Engineer: The target is a nuclear transport factor 2 family protein from Actinomycetota: MADLRVQDRMELRLLAEQYARGADTRDAVLYADVFTDDAVLVTNRGEIRGREQLLTIAPKLGRYEVTMHFVGNHHVVFDDADTDRASGQVLCTAEHVYTDDDVRRVYVMKIRYHDDYRRTPAGWRIQNRSLELLWDDDRPLGSR

The starting design is a 69-residue minibinder: MKYKLEKGEEIEFETEEEAKEFLEEEFDVKDILYLSSDAFYAFLEDGTVLYIHKNEDGNWVVEVDNFEV

Computed backbone of the complex, before any changes:
Amino acid sequence: MADLRVQDRMELRLLAEQYARGADTRDAVLYADVFTDDAVLVTNRGEIRGREQLLTIAPKLGRYEVTMHFVGNHHVVFDDADTDRASGQVLCTAEHVYTDDDVRRVYVMKIRYHDDYRRTPAGWRIQNRSLELLWDDDRPLGSR
Amino acid sequence: MKYKLEKGEEIEFETEEEAKEFLEEEFDVKDILYLSSDAFYAFLEDGTVLYIHKNEDGNWVVEVDNFEV
């Protein structure tokens, strides 16, 4: 009978939520702490490598008035040979509100993150996260 | 006099140095994020994000983009 590893699954889910909260509150340390020190974040435009660079990321989202990374379905596969390794996929709707020429807009991304996880002495961390853009939409944000 | 770069508009330069000089002359750059030797973002004081990258022809392109993670 396969062990469900409920505690590990919860901890891994909390990493995805902390990534989102760190980004959306512009909290550099909260955001970077989900990663290992030598982790890689692969975006549509390139790679962000290591804690020093990752610490600069969440504040840069301050260019947006509001961001919301809404974390959805999380699929996790544990390594059969090494209980301290896992991989996962996270569905996320990331919304970015900004103003362009006096029109408030929202840029919406539907994302699948591809994650490699490692359990460190301090707990589970993201070793690699790759962003797959499924689709997007940029539209005026409706007025009331 | 500041340059106004619209979404979808691209400006090409032969070298990275020329693209950076253009950025310094025409915009109020607040911060830069290097992604590789061939690409970086420039974050402007007015909130605009520019993507600067080397294209297939070896030229350097400046364009308006979004920053996302």

Where do they meet?

Analyst: The binder's strands lie against target Arg45, Gln53, Lys60 and Arg63. Its tail, residues 66 to 69, reaches a site lined by target Tyr19, Tyr31, Leu41, Ile57 and Tyr107. All structures and outcomes here are computed, and none has been checked by experiment.

Engineer: Take binder tyrosine 41 to glycine with asparagine 66 to tyrosine.

Analyst: The pair is predicted to be strongly deleterious. Binder Tyr41 originally rests on target Arg45, and Asn66 on target Tyr107. The mutant has no reliable placement, and either mutation could be responsible.

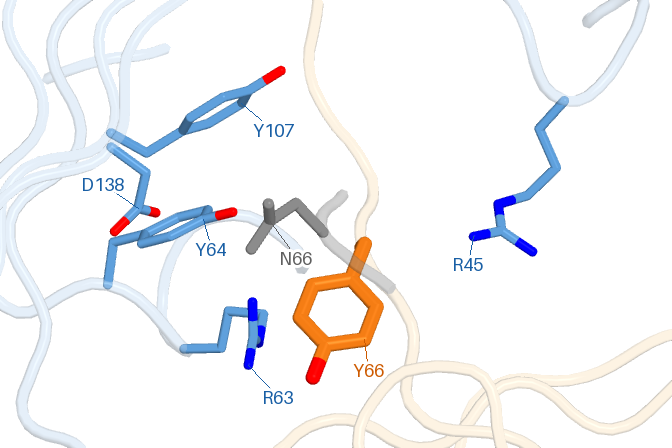
Binder asparagine 66 to tyrosine near target Arg45, Arg63, Tyr64, Tyr107 and Asp138, with the old side chain gray, the new one orange and target residues blue. These views use one predicted model apiece and draw its polar contacts as dashes; the discussion ignores those that don't recur across predictions.

Engineer: What about asparagine 66 to histidine alone?

Analyst: That is predicted to be beneficial, and becomes the parent sequence. Binder His66 keeps the contact with target Tyr107, adds Tyr98, and hydrogen bonds to Tyr64 and Asp138. A small polar ring plausibly suits this mix of aromatic and acidic neighbors.

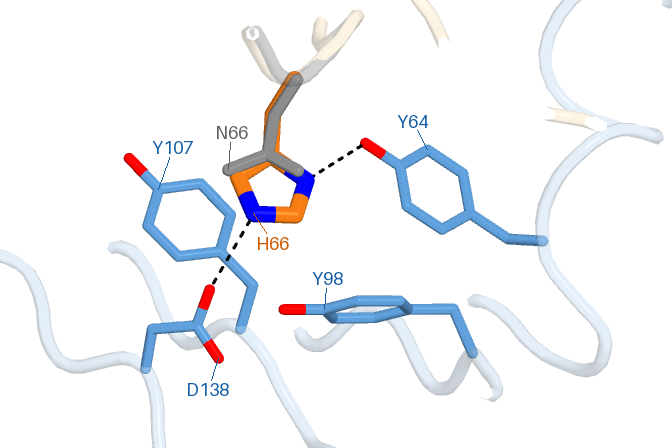
Binder asparagine 66 to histidine, with target Tyr64, Tyr98, Tyr107 and Asp138.

Engineer: And leucine 33 to phenylalanine with histidine 66 to tyrosine?

Analyst: A strongly deleterious result is predicted. In the parent sequence, Leu33 fits against target Gln53, Ile57 and Lys60, and His66 supplies hydrogen bonds. The larger rings may crowd these sites, but the binding mode is too uncertain to tell.

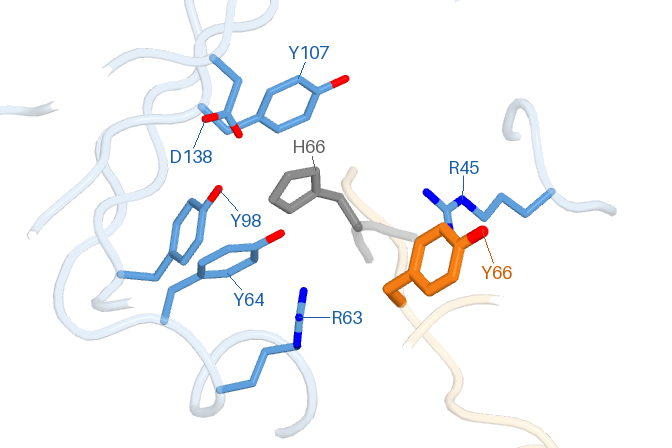
Binder histidine 66 to tyrosine, with target Tyr64, Tyr98, Tyr107 and Asp138.

Engineer: How about tyrosine 34 to aspartate with phenylalanine 43 to glutamine?

Analyst: This design is predicted to be strongly deleterious. Binder position 34 loses its backbone hydrogen bond to target Gln53, though Gln43 still meets target Lys60. Binder Gly47 and Val49 let go of target Arg63 while contacts form at target Glu47 and Ile48, suggesting that the sheet shifts.

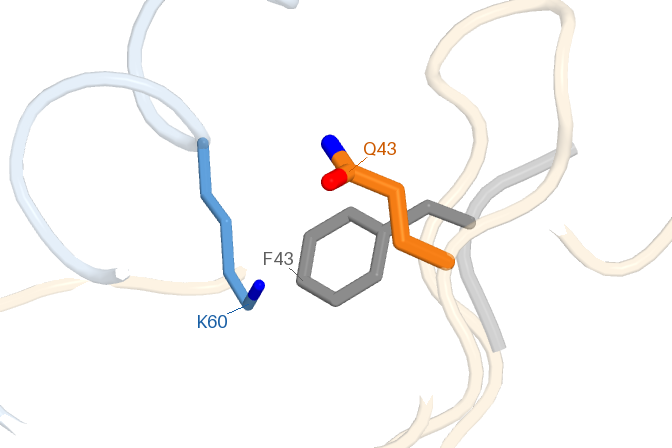
Binder phenylalanine 43 to glutamine, with target Lys60.

Engineer: What does glycine 47 to lysine do?

Analyst: It is predicted to be neutral, so the parent sequence stands. The backbone hydrogen bond to target Arg63 survives, and the lysine now leans on that residue. Binder Lys7 also gains a hydrogen bond to target Tyr98, without a net benefit.

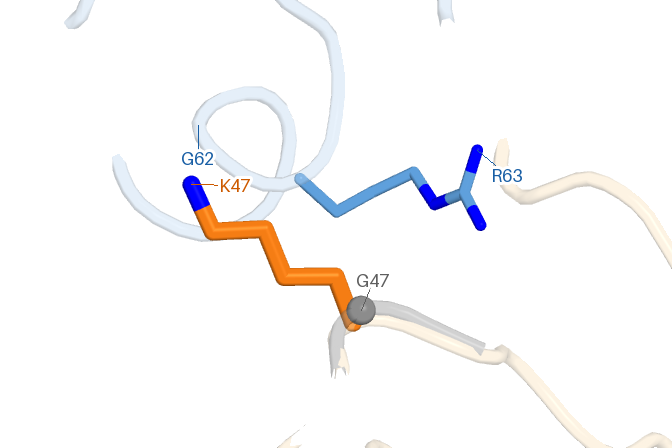
Binder glycine 47 to lysine, with target Gly62 and Arg63.

Engineer: And aspartate 31 to leucine?

Analyst: The prediction is deleterious. Leucine touches target Lys60 but cannot replace the aspartate's salt bridge, so the charge probably matters. Binder Leu33 and Tyr34 also lose their hold on target Gln53.

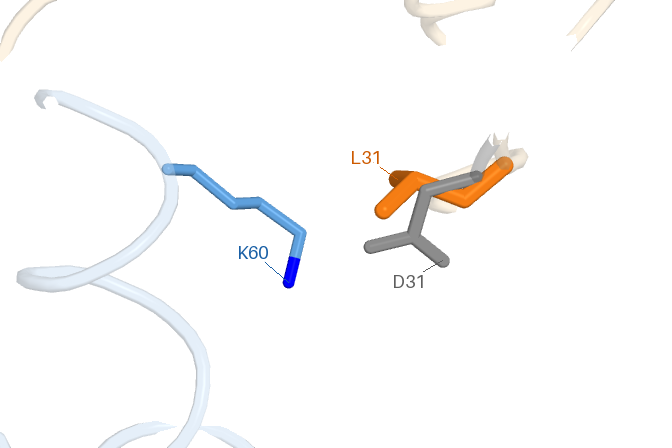
Binder aspartate 31 to leucine, with target Lys60.

Engineer: What happens with leucine 33 to isoleucine?

Analyst: It is predicted to be deleterious. Of leucine's target partners, Gln53, Ile57 and Lys60, isoleucine keeps only Lys60, and binder Tyr34 loses its backbone hydrogen bond. Branching closer to the backbone apparently fits this spot less well.

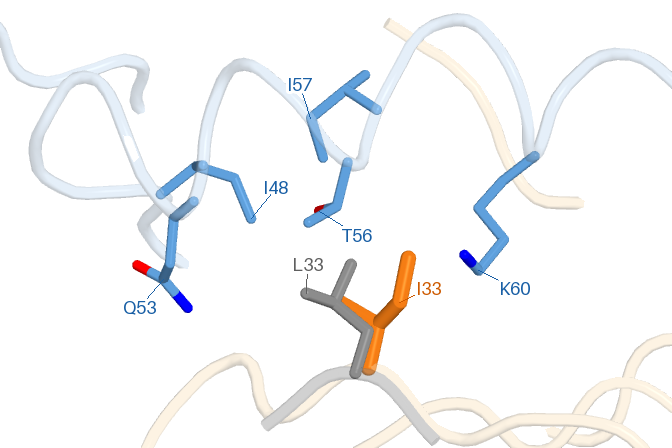
Binder leucine 33 to isoleucine, with target Gln53, Ile57 and Lys60.

Engineer: Consider lysine 7 to isoleucine with tyrosine 51 to aspartate.

Analyst: Together they are predicted to be strongly deleterious, leaving no dependable complex. Binder Lys7 normally pairs with target Asp138, despite the like charge of Arg105 nearby, and binder Tyr51 lies on target Arg45. The design gives up both a positive charge and a ring, so their effects cannot be separated.

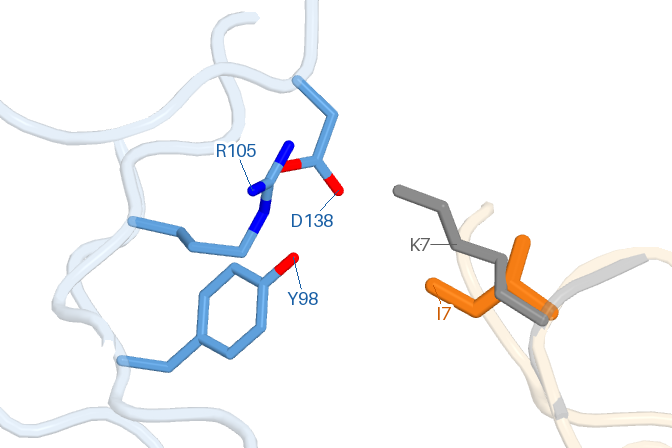
Binder lysine 7 to isoleucine, overlaid on the parent sequence's pose, with target Tyr98, Arg105 and Asp138.

Engineer: How does histidine 66 to aspartate fare?

Analyst: This mutation is predicted to be deleterious. Histidine's hydrogen bonds and ring contacts vanish, and aspartate only grazes target Arg63 and Tyr64. Target Asp138 may repel it. Binder Lys7 also loses its salt bridge, and binder Phe67 its contacts with target Leu61 and Tyr64.

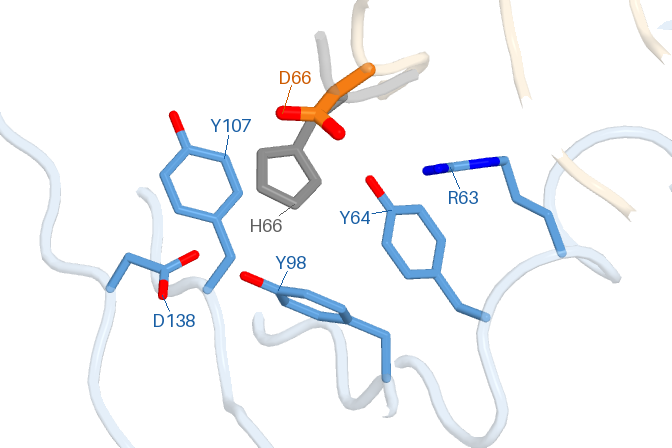
Binder histidine 66 to aspartate, with target Arg63, Tyr64, Tyr98, Tyr107 and Asp138.

Engineer: And phenylalanine 43 to leucine with histidine 66 to aspartate?

Analyst: That is predicted to be strongly deleterious, with no trustworthy pose. Asp66 is already unfavorable alone, and removing the binder ring that covers target Lys60 may compound the damage.

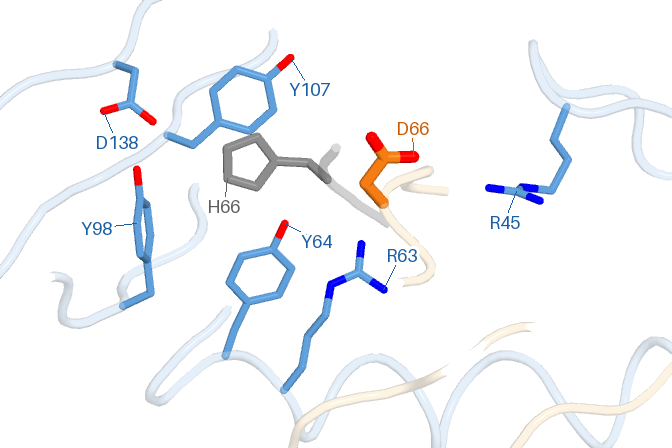
Binder histidine 66 to aspartate, with target Arg45, Tyr64, Tyr98, Tyr107 and Asp138.

Engineer: What about valine 69 to tyrosine?

Analyst: The predicted effect is strongly deleterious. Binder Val69 nestles among target Tyr19, Tyr31, Leu41 and Ile57, its backbone hydrogen bonding to Tyr19 and Tyr113. Tyrosine yields no convincing placement, probably because it is too large for this pocket.

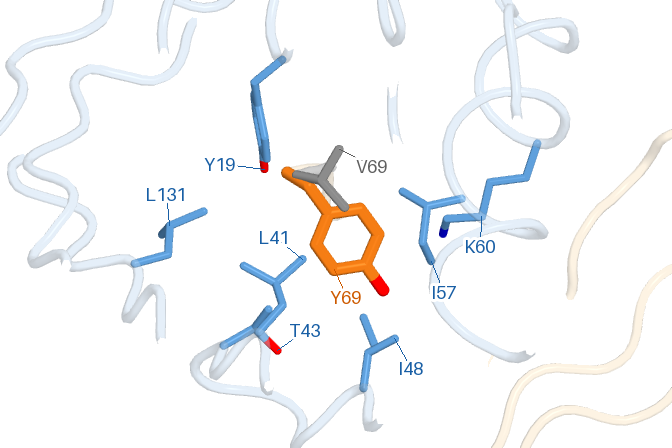
Binder valine 69 to tyrosine, with target Tyr19, Leu41, Thr43 and Ile57.

Engineer: Take tyrosine 41 to arginine with glutamate 68 to lysine.

Analyst: This pair is predicted to be strongly deleterious, and its position on the target is unresolved. Binder Tyr41 had met target Arg45, and Glu68 target His96 and Met109. Repulsion between the arginines is plausible, but neither mutation is isolated.

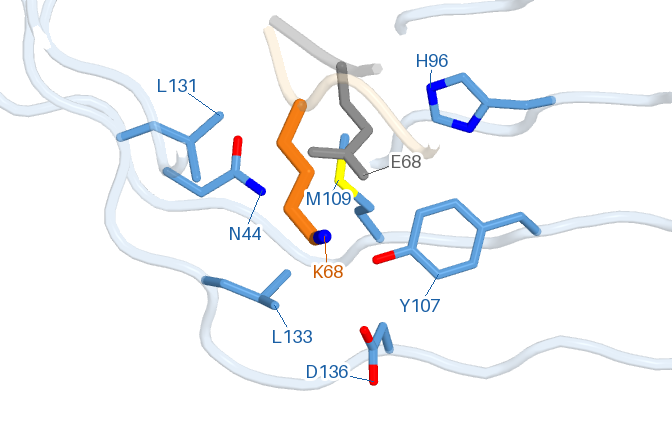
Binder glutamate 68 to lysine, with target His96, Tyr107 and Met109.

Engineer: And valine 49 to tryptophan with valine 69 to tryptophan?

Analyst: The design is predicted to be strongly deleterious. Binder Trp49 spreads from target Arg63 onto Lys60 and Leu61, while binder Leu33 loses Lys60 and Phe67 loses both. Trp69 keeps its backbone hydrogen bonds but trades packing against target Tyr19 and Tyr31 for Thr43 and Ile48. The added bulk seems to displace useful contacts.

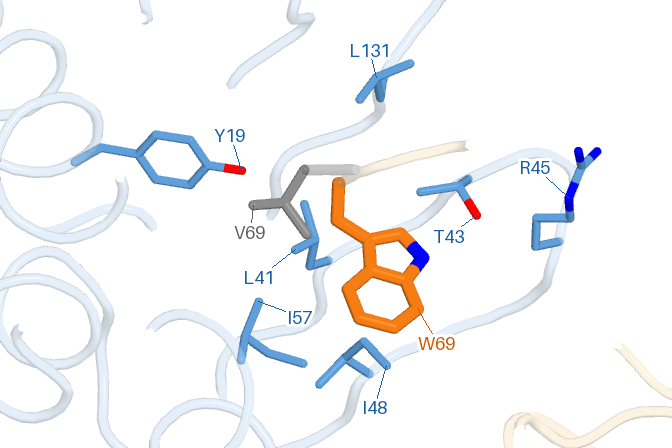
Binder valine 69 to tryptophan, with target Tyr19, Leu41, Thr43, Ile48 and Ile57.

Engineer: What does leucine 35 to lysine do?

Analyst: It is predicted to be strongly deleterious. Lysine retains leucine's contacts with target Arg45 and Gly46 and adds a hydrogen bond to Thr43, but binder Leu33 and Tyr34 release target Gln53. A positive charge beside Arg45 may be costly, though the contacts hardly explain so large a drop.

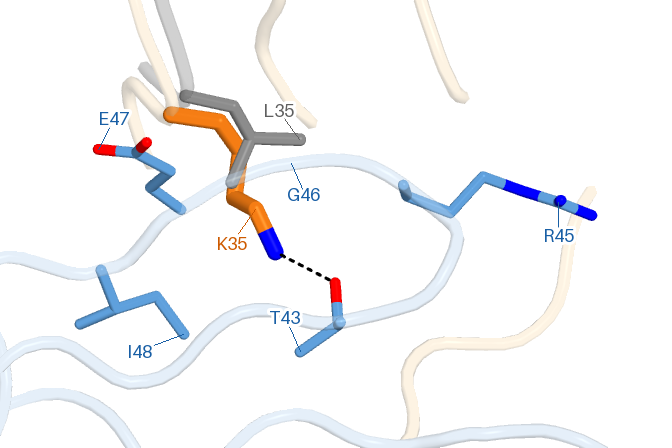
Binder leucine 35 to lysine, with target Thr43, Arg45 and Gly46.

Engineer: How about aspartate 31 to glycine with phenylalanine 43 to leucine?

Analyst: A strongly deleterious outcome is predicted, without a credible binding mode. Both original residues hold target Lys60, one by charge and one by packing, so the design probably weakens that site from two sides.

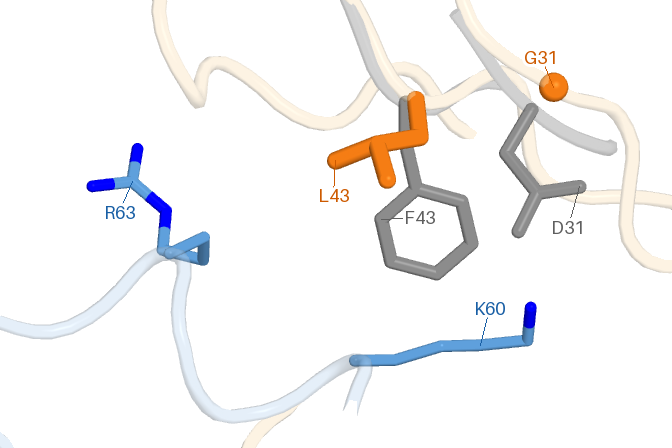
Binder phenylalanine 43 to leucine and aspartate 31 to glycine, overlaid on the parent sequence's pose, with target Lys60 and Arg63.

Engineer: And tyrosine 41 to alanine with histidine 66 to serine?

Analyst: These are predicted to be strongly deleterious together. Binder Ala41 makes no lasting contact with target Arg45, and Ser66 merely brushes the surface, losing histidine's hydrogen bonds and packing. The salt bridge from binder Lys7 goes too. Both side chains seem too short.

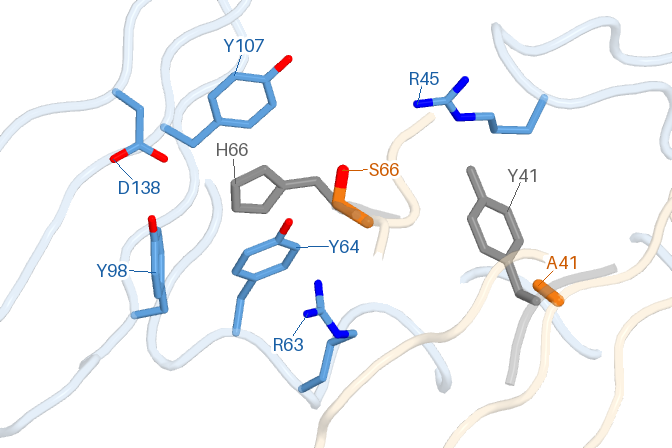
Binder histidine 66 to serine and tyrosine 41 to alanine, with target Arg45, Tyr64, Tyr98, Tyr107 and Asp138.

Engineer: Consider tyrosine 51 to phenylalanine with glutamate 68 to valine.

Analyst: This design is predicted to be beneficial and becomes the parent sequence. Binder Phe51 still lies on target Arg45, and Val68 adds target Tyr107 to His96 and Met109, although binder Val49 leaves target Arg63. A nonpolar side chain may suit the patch around Met109 better than a charged one, but neither mutation can be credited alone.

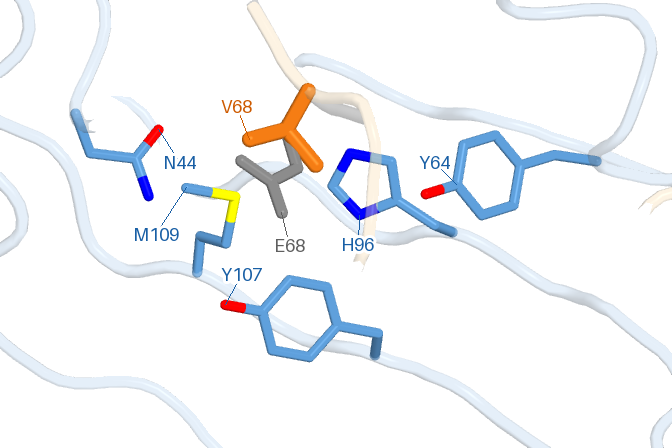
Binder glutamate 68 to valine, with target His96, Tyr107 and Met109.

Engineer: What about leucine 33 to lysine?

Analyst: That is predicted to be strongly deleterious. Leucine sits against target Gln53 and Lys60 in the parent sequence, whereas lysine leaves the complex poorly defined. It likely sacrifices nonpolar packing and repels Lys60.

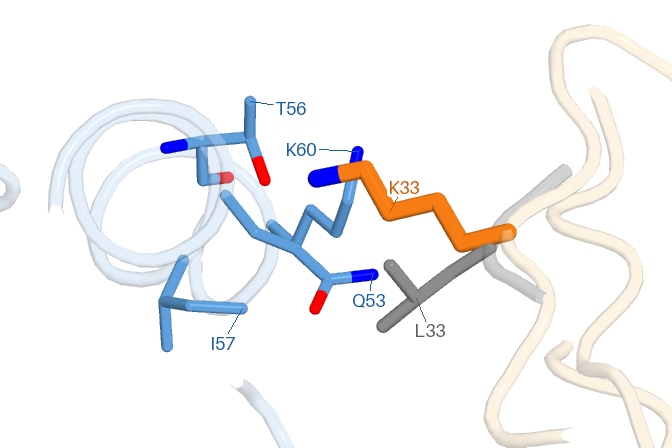
Binder leucine 33 to lysine, overlaid on the parent sequence's pose, with target Gln53, Ile57 and Lys60.

Engineer: And phenylalanine 67 to leucine?

Analyst: The mutation is predicted to be neutral and is not carried forward. Leucine loses target Ile57 but keeps Lys60, Leu61 and the backbone hydrogen bond to Tyr64. Binder Val68 moves from target His96 and Tyr107 toward Arg45 and Leu131, so the tail seems able to adjust.

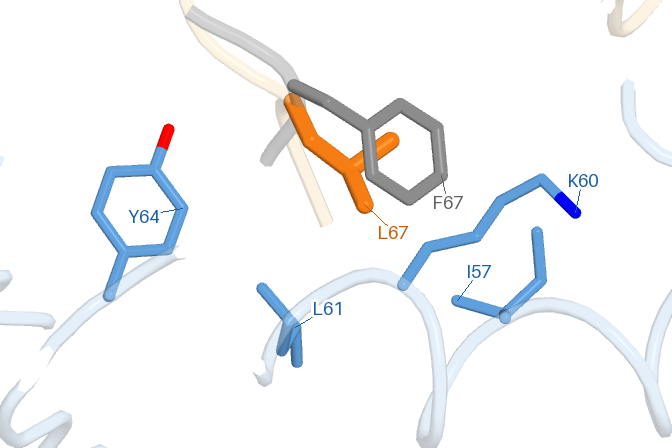
Binder phenylalanine 67 to leucine, with target Ile57, Lys60, Leu61 and Tyr64.

Engineer: Which design is best overall?

Analyst: The one combining asparagine 66 to histidine, tyrosine 51 to phenylalanine and glutamate 68 to valine. It is predicted to be far better than the start, with a confidently modelled interface: MKYKLEKGEEIEFETEEEAKEFLEEEFDVKDILYLSSDAFYAFLEDGTVLFIHKNEDGNWVVEVDHFVV

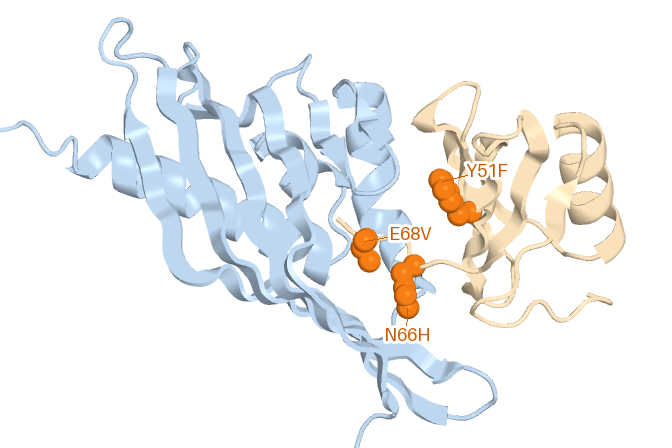
The whole final complex, with the target pale blue, the binder pale orange and side chains that differ from the start as orange spheres.

Engineer: What does this target want from a binder?

Analyst: The predictions favor a closely fitted tail. That means histidine at 66 to reach target Tyr64 and Asp138, phenylalanine or leucine at 67, and a compact valine at 69, with its backbone bonded to target Tyr19 and Tyr113. Valine at 68 is favored too, though only seen alongside Phe51.

On the strands, they favor binder Asp31 pairing with target Lys60, leucine at 33 and 35, and the backbone bond from Tyr34 to target Gln53. Rings at 41 and 51 against target Arg45, and at 43 against Lys60, look worth keeping, although that evidence comes from paired mutations.

They disfavor lysine at binder 33 or 35, isoleucine at 33, aspartate at 66 and large rings at 69, and they do not reward extra contacts that displace the existing fit.